# Reading a Nanobody Interface on the Chaperone NapD

The target is NapD from the bacterium Ramlibacter, or possibly one domain of it. NapD proteins are chaperones that help mature the periplasmic nitrate reductase NapA, whose signal peptide they bind.

Target sequence, NapD: MTAPPDPPAGVFHVAGVLVQTLPGFQRSVGQRVAQVAGAFVHAESGDGKLVVTIESEDGAYILDQLTQLQHMSGVMSAVLVSEHSEPLSAADEVLSHDLAQDTP

The site is mostly β-strand surface. It offers small and greasy residues such as Gly16, Leu18, Ala43, Val51 and Val81, strand backbone at His42 and Glu44, and a few charges, with Lys49 positive and Glu44 and Asp47 negative.

The binder is a nanobody, a single antibody domain that reaches its target mainly through three loops, the CDRs. Residues in both proteins are numbered sequentially along the chains shown, not by an antibody scheme.

Starting binder sequence: DVQLVESGGGLVQPGGSLRLSCAASGRTVSDYTMGWFRQAPGKAREFVVAILPSGIKFDAVSLEGRFTISRDNAKNTVYLQINSLRPEDTAVYYCASGTSGGYLGIINDKGYDYWGQGTLVTVSS

In the starting model, binder residue Phe58 in CDR2 covers Ala43, Glu44, Ser45, Lys49 and Val51. Nearby, Asp59 and Val61 pair backbone to backbone with Glu44 and His42. From CDR3, Tyr103, Leu104 and Ile107 add further packing.

All the structures are modelled, and each effect reported here reflects how favorably a structure prediction model judges the interface, not a laboratory measurement.

Each candidate changes the parent, meaning the best design so far. The parent is replaced only when a candidate improves on it.

## F58S in CDR2

What happens when the binder's Phe58 becomes serine? In the parent, the phenylalanine ring lies against target residues Ala43, Glu44, Ser45, Lys49 and Val51, the broadest contact any one binder residue makes.

Predicted binding is sharply reduced, and the parent stays as it is. The model no longer settles on a reliable placement for the binder, so no new contacts can be read for Ser58. A likely reason is size and polarity: serine is too small and too polar to replace a large aromatic surface.

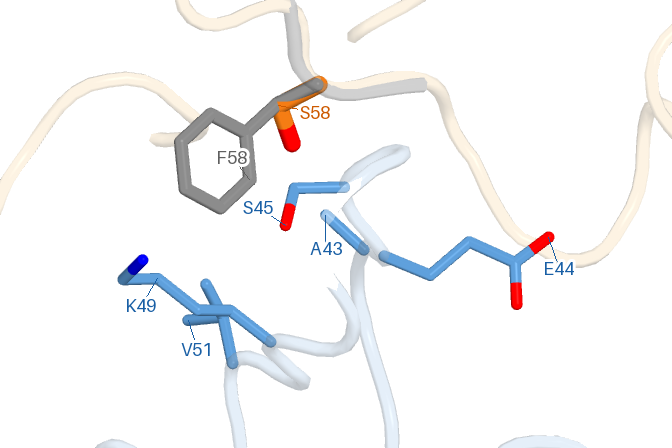
F58S laid onto the earlier design's pose, with the old side chain in gray, the new one in orange, and target residues Ala43, Glu44, Ser45, Lys49 and Val51 in blue. Dashes in these pictures mark polar contacts in a single prediction; the text counts only contacts that most of the models share.

## G111V in CDR3

Can an edit matter at a position that touches nothing? Gly111 sits late in the binder's CDR3 and makes no lasting contact with the target. This candidate gives it a valine side chain.

Here predicted binding is improved, and Val111 becomes part of the parent. Yet valine makes no lasting contact either, so the interface doesn't explain the gain. One possibility is that valine, less flexible than glycine, helps steady the loop.

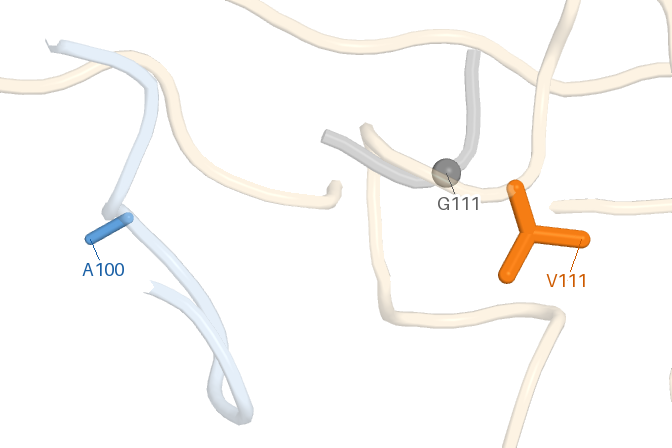
G111V, with target residue Ala100 drawn.

## F58Q in CDR2

Would a longer side chain than serine hold the place of Phe58? Glutamine has reach, but it ends in a polar amide. The residue it replaces still packs against Ala43, Glu44, Ser45, Lys49 and Val51 of the target.

The answer is a sharp loss: predicted binding is much reduced, and Phe58 stays. Once more the model finds no dependable arrangement of the two proteins. Length alone seems not to be enough, probably because glutamine lacks the greasy, aromatic face of phenylalanine.

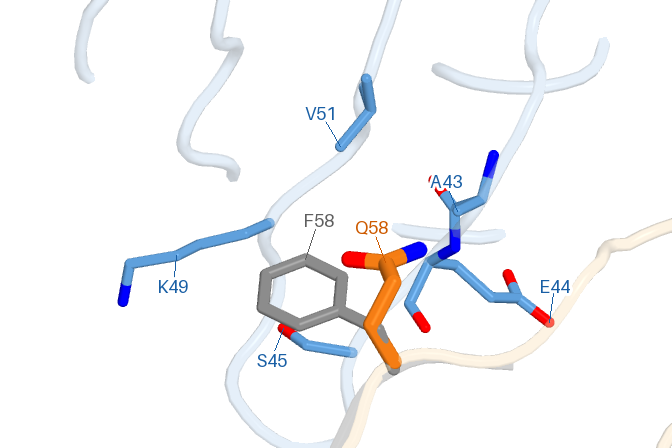
F58Q laid onto the earlier design's pose, with target residues Ala43, Glu44, Ser45, Lys49 and Val51 drawn.

## Y103L and D109W in CDR3

What do two simultaneous edits in CDR3 do? Tyr103 of the binder packs against target residues Leu18 and Lys49, and here it becomes leucine. Asp109 sits near the target's Asp102, negative beside negative, and becomes tryptophan.

Predicted binding is reduced, so neither edit is kept. Leu103 still meets Leu18 but loses Lys49, while Trp109 now lies against Asp102. The smaller leucine may cover less of the target than tyrosine did, though the pair can't show which edit is responsible.

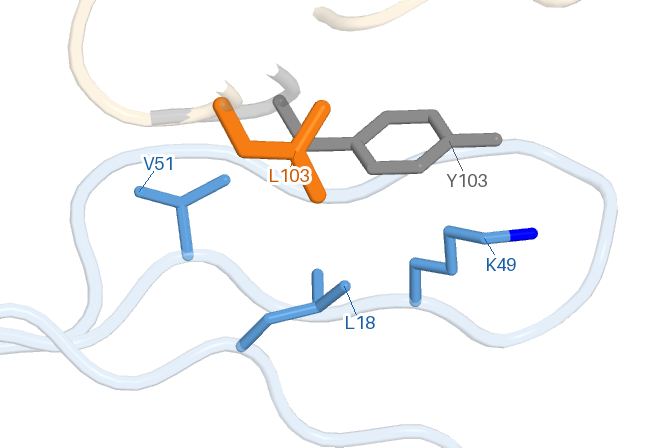
Y103L, with target residues Leu18, Lys49 and Val51 drawn.

## D109P in CDR3

If Asp109 sits uncomfortably close to the target's Asp102, does removing its charge help? Proline has no charge, but it also restricts the backbone of the loop that carries it.

With proline in place, predicted binding is reduced, and the parent keeps Asp109. Pro109 has no lasting contact, and the whole pose shifts: the binder's Tyr103 gains Val81 but gives up Lys49. Relieving the like charges doesn't pay here, perhaps because the rigid proline disturbs the loop.

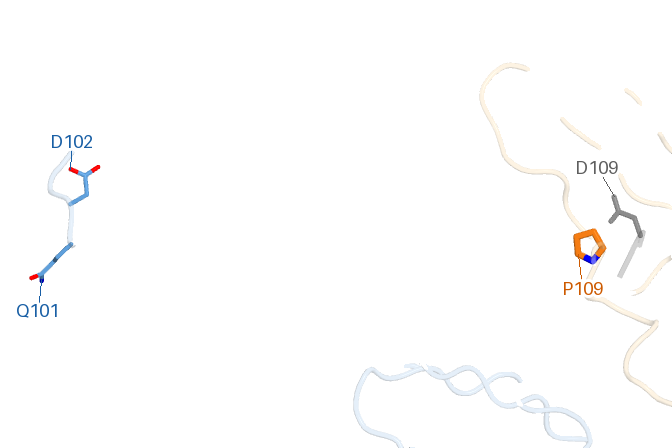
D109P, with target residues Gln101 and Asp102 drawn.

## D59N in CDR2

Does the negative charge on Asp59 matter? This binder residue pairs backbone to backbone with the target's Glu44, while its acidic side chain sits close to that same glutamate. Asparagine is nearly the same size but neutral.

Predicted binding is essentially unchanged, and Asp59 remains in the parent. Asn59 keeps the backbone pairing, removes the like charge and adds a hydrogen bond to Glu44. That looks better on paper, but the prediction shows no benefit; the shared backbone pairing may be what counts most.

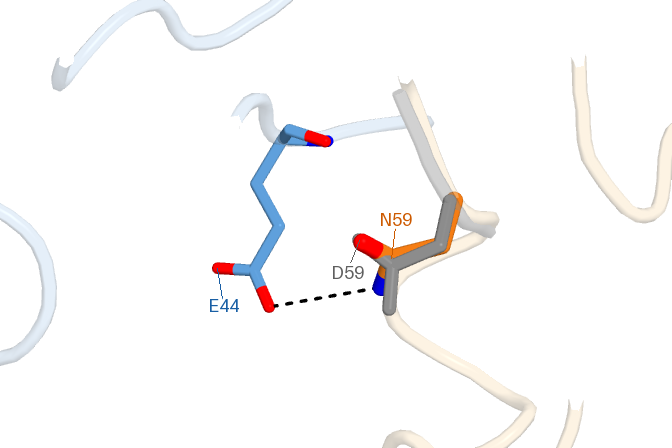
D59N, with target residue Glu44 drawn.

## F58G in CDR2 and L104T in CDR3

How does the interface respond when two greasy residues shrink together? Phe58 holds its broad patch from Ala43 to Val51, and Leu104 packs on the target's Gly16 and Val81. They become glycine and threonine.

This candidate falls behind, with predicted binding reduced, and both original residues stay. The binder takes up a different pose, in which Gly58 only grazes Gly24 and Thr104 lightly meets Leu22. Losing greasy surface at both points plausibly frees the binder from its old site, but the two effects can't be separated.

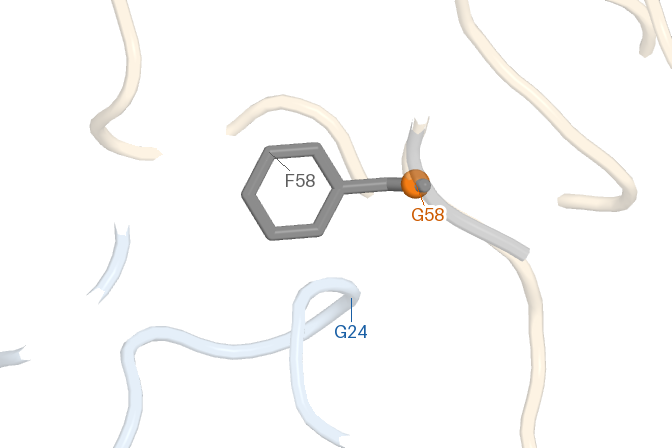
F58G, with the old binder laid onto the new pose and target residue Gly24 drawn.

## L104P and D109T in CDR3

What if Leu104 stays greasy but becomes proline, while Asp109 becomes threonine? The leucine touches Gly16 and Val81 of the target, and the aspartate lies near Asp102.

Again the parent holds, because predicted binding is reduced. Pro104 keeps Val81 but loses Gly16, Thr109 touches nothing steadily, and the pose shifts. Proline's smaller, more rigid side chain may fill the spot less well than leucine, although the second edit leaves that open.

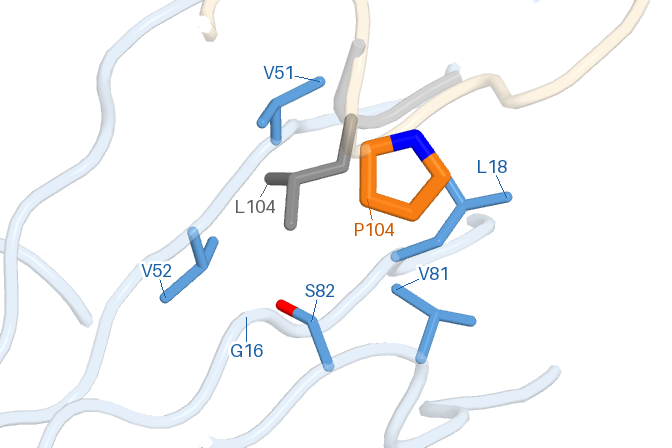
L104P, with target residues Gly16, Leu18, Val51, Val52, Val81 and Ser82 drawn.

## N108E and K110T in CDR3

Can the far side of CDR3 take a change of charge? Asn108 has no lasting target contact, and Lys110 only brushes Asp102 and Thr103. The edits bring in a negative glutamate and replace the positive lysine with neutral threonine.

The result is a decline: predicted binding is reduced, and Asn108 and Lys110 are retained. Neither new residue finds a steady contact, the pose shifts, and Leu104 loses its packing on Gly16. A more negative loop near the target's Asp102 could be unfavorable, but the edits are not tested apart here.

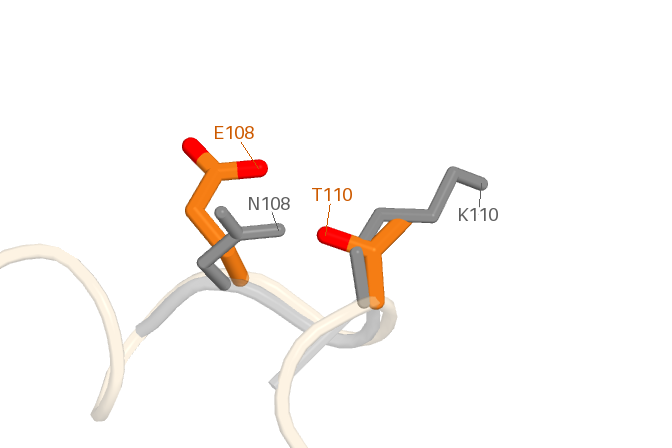
K110T and N108E, with the old binder laid onto the new pose and no target residue close enough to be drawn.

## Y103E in CDR3

Should an aromatic residue beside a lysine give way to an acid? In the parent, Tyr103 packs on the target's Leu18 and Lys49. Glutamate is smaller and gives up the ring, but brings a negative charge.

Predicted binding is improved, and Glu103 enters the parent alongside Val111. The new residue still packs on Leu18 and Lys49, and it forms a salt bridge with Lys49. The pose also shifts, and Lys57 of the binder gains a backbone-to-backbone hydrogen bond with Gly46. Opposite charges meeting at Lys49 offer a likely reason for the gain.

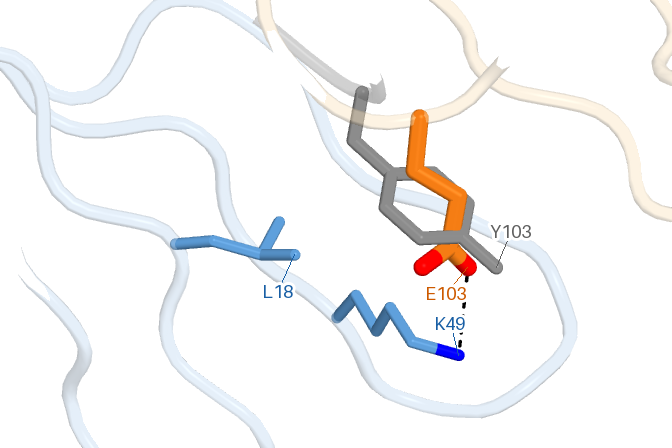
Y103E, with target residues Leu18 and Lys49 drawn.

## L104F and N108L in CDR3

Is there room for more greasy surface in CDR3? In the shifted pose of the current parent, Leu104 packs only on the target's Val81, and Asn108 still has no steady contact. They become phenylalanine and leucine.

There is room, it seems: predicted binding is improved, and both edits pass into the parent. Phe104 now reaches Gly16, Val51, Thr53 and Val81, while Leu108 just grazes Leu99 and Thr103. The larger aromatic ring probably suits this mostly greasy patch, but the gain belongs to the pair, since neither edit is tested alone.

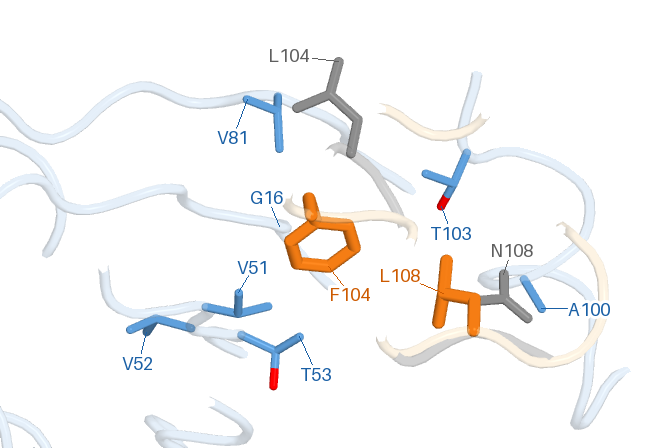
L104F and N108L, with the old binder laid onto the new pose and target residues Gly16, Val51, Val52, Thr53, Val81, Ala100 and Thr103 drawn.

## D59N in CDR2 and G101F in CDR3

Does asparagine at position 59 fare differently in the newer parent, now joined by a phenylalanine at position 101? Asp59 still pairs with Glu44 through the backbone, with its like charge nearby. Gly101 has no lasting contact with the target.

Predicted binding stays about the same, so the parent keeps Asp59 and Gly101. Asn59 again preserves the backbone pairing and adds a hydrogen bond to Glu44. Phe101 makes only a slight contact with Ala100, and Leu108 now packs on Leu99. Such marginal contact from a large ring may explain why the added bulk brings no visible gain.

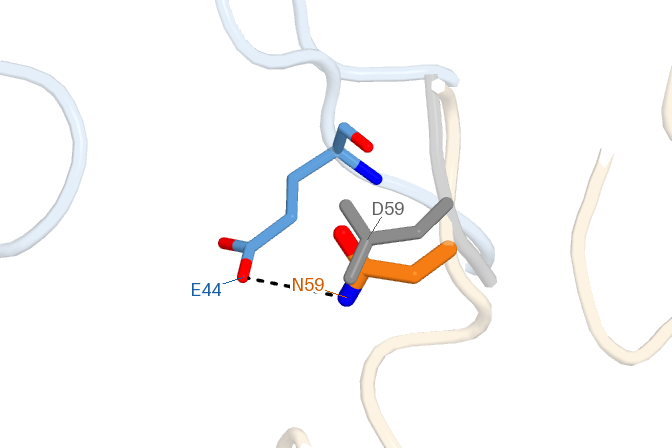
D59N, with target residue Glu44 drawn.

## D109E in CDR3

What does one extra carbon do at position 109? In the current parent, Asp109 has no steady contact with the target. Glutamate keeps the negative charge on a slightly longer side chain.

No real difference appears; predicted binding is unchanged, and Asp109 stays. Glu109 makes no lasting contact either. An edit that preserves charge and touches nothing new would be expected to have little effect.

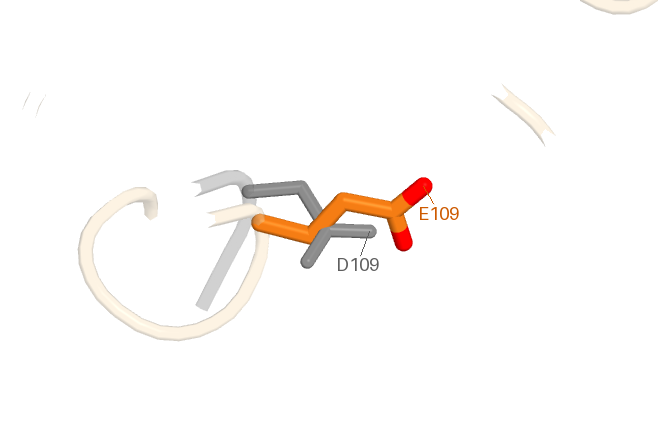
D109E, with no target residue close enough to be drawn.

## E103H in CDR3

Could histidine do the work of Glu103? The glutamate packs on Leu18 and Lys49 and forms a salt bridge with that lysine, but it also sits near the target's negative Asp47. Histidine would remove that like charge and bring back an aromatic ring.

The exchange costs more than it returns: predicted binding is reduced, and Glu103 is kept. His103 still packs on Leu18 and Lys49, but the salt bridge is gone. Since the packing partners are the same, the lost charge pairing is the likeliest reason.

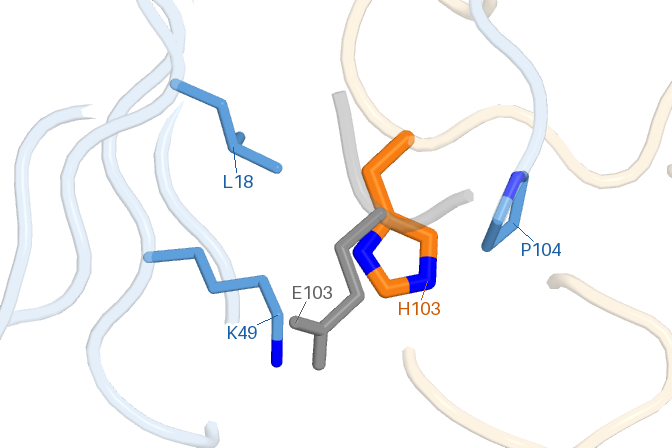
E103H, with target residues Leu18, Lys49 and Pro104 drawn.

## K110S in CDR3

How much does the long side chain of Lys110 contribute? In the current parent it packs on the target's Ala100. Serine is much shorter and carries no charge.

Very little, by this prediction: binding is unchanged, and Lys110 remains. Ser110 makes only light contact with Ala100 and Thr103. The lysine's packing at this edge appears to be dispensable, perhaps because alanine offers so small a surface.

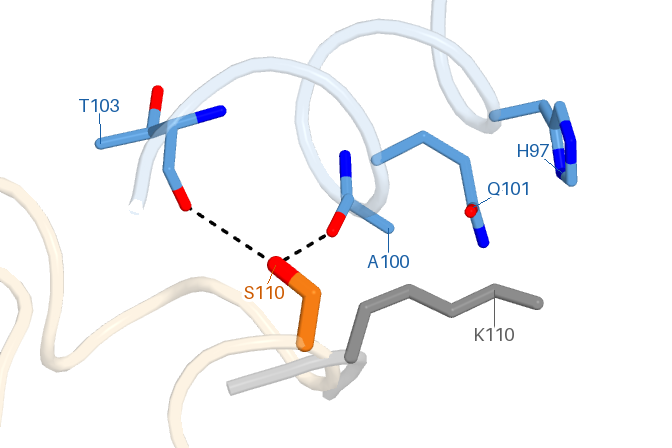
K110S, with target residues His97, Ala100, Gln101 and Thr103 drawn.

## I56T in CDR2

Does Ile56 need to be greasy? It packs on Asp47 of the target, a charged partner for a purely hydrocarbon side chain. Threonine is smaller and partly polar.

Predicted binding holds level, and the parent keeps Ile56. Thr56 touches Ser45 and Asp47 only lightly. Elsewhere, Phe58 gains Ala43, Leu108 packs on Leu99, and Glu103 no longer sits close to Asp47. These small gains may offset the weaker contact at position 56.

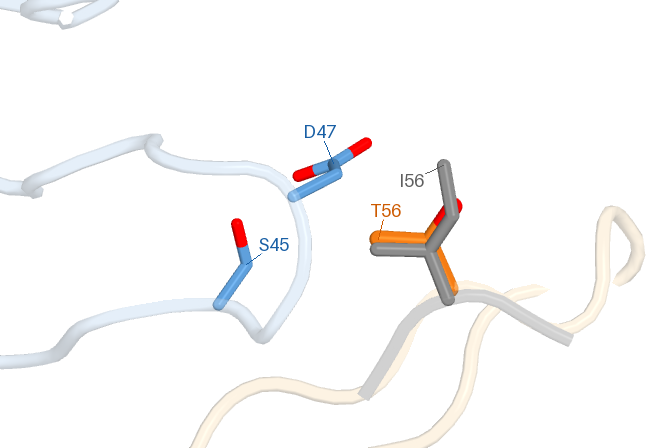
I56T, with target residues Ser45 and Asp47 drawn.

## The best design

The best design overall is the parent that carries G111V, Y103E, L104F and N108L. Its predicted binding is far better than that of the starting binder, and its modelled interface is a confident one.

Best binder sequence: DVQLVESGGGLVQPGGSLRLSCAASGRTVSDYTMGWFRQAPGKAREFVVAILPSGIKFDAVSLEGRFTISRDNAKNTVYLQINSLRPEDTAVYYCASGTSGGEFGIILDKVYDYWGQGTLVTVSS

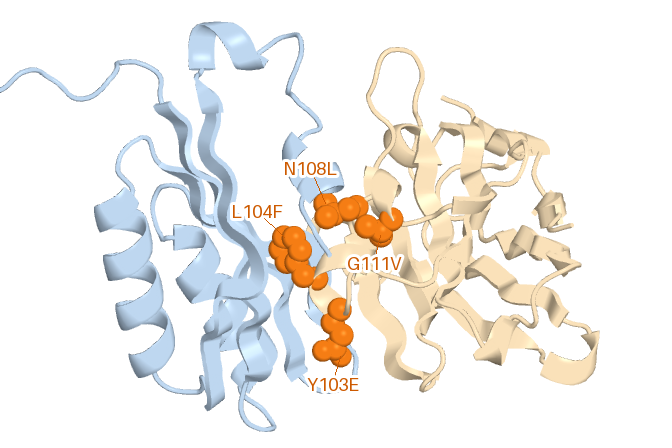
The whole final complex, with the target in pale blue, the binder in pale orange, and the side chains that differ from the start as orange spheres.

## What this target wants from a binder

The predictions favor a large aromatic side chain at position 58, set against Ala43 to Val51. Serine and glutamine each cause a sharp loss there, and glycine fails as part of a pair. Other large greasy residues remain untried.

At position 103 they favor a negative charge facing Lys49. Glutamate improves on tyrosine and outperforms histidine, while leucine does poorly in a paired edit. At position 104 they favor greasy bulk against Gly16, Val51, Thr53 and Val81. Phenylalanine arrives there together with Leu108, and threonine and proline fail only in pairs, so this lesson is less certain.

Backbone pairing by Asp59 and Val61 with Glu44 and His42 runs through the best design. Asparagine is tolerated at 59, while Val61 is never varied. Valine at 111 helps for reasons the contacts don't reveal.

Positions 56 and 110 accept threonine and serine, so they look like places where other needs could be met. What the predictions advise against is small or polar replacements at 58, loss of the negative charge at 103, and proline at 109.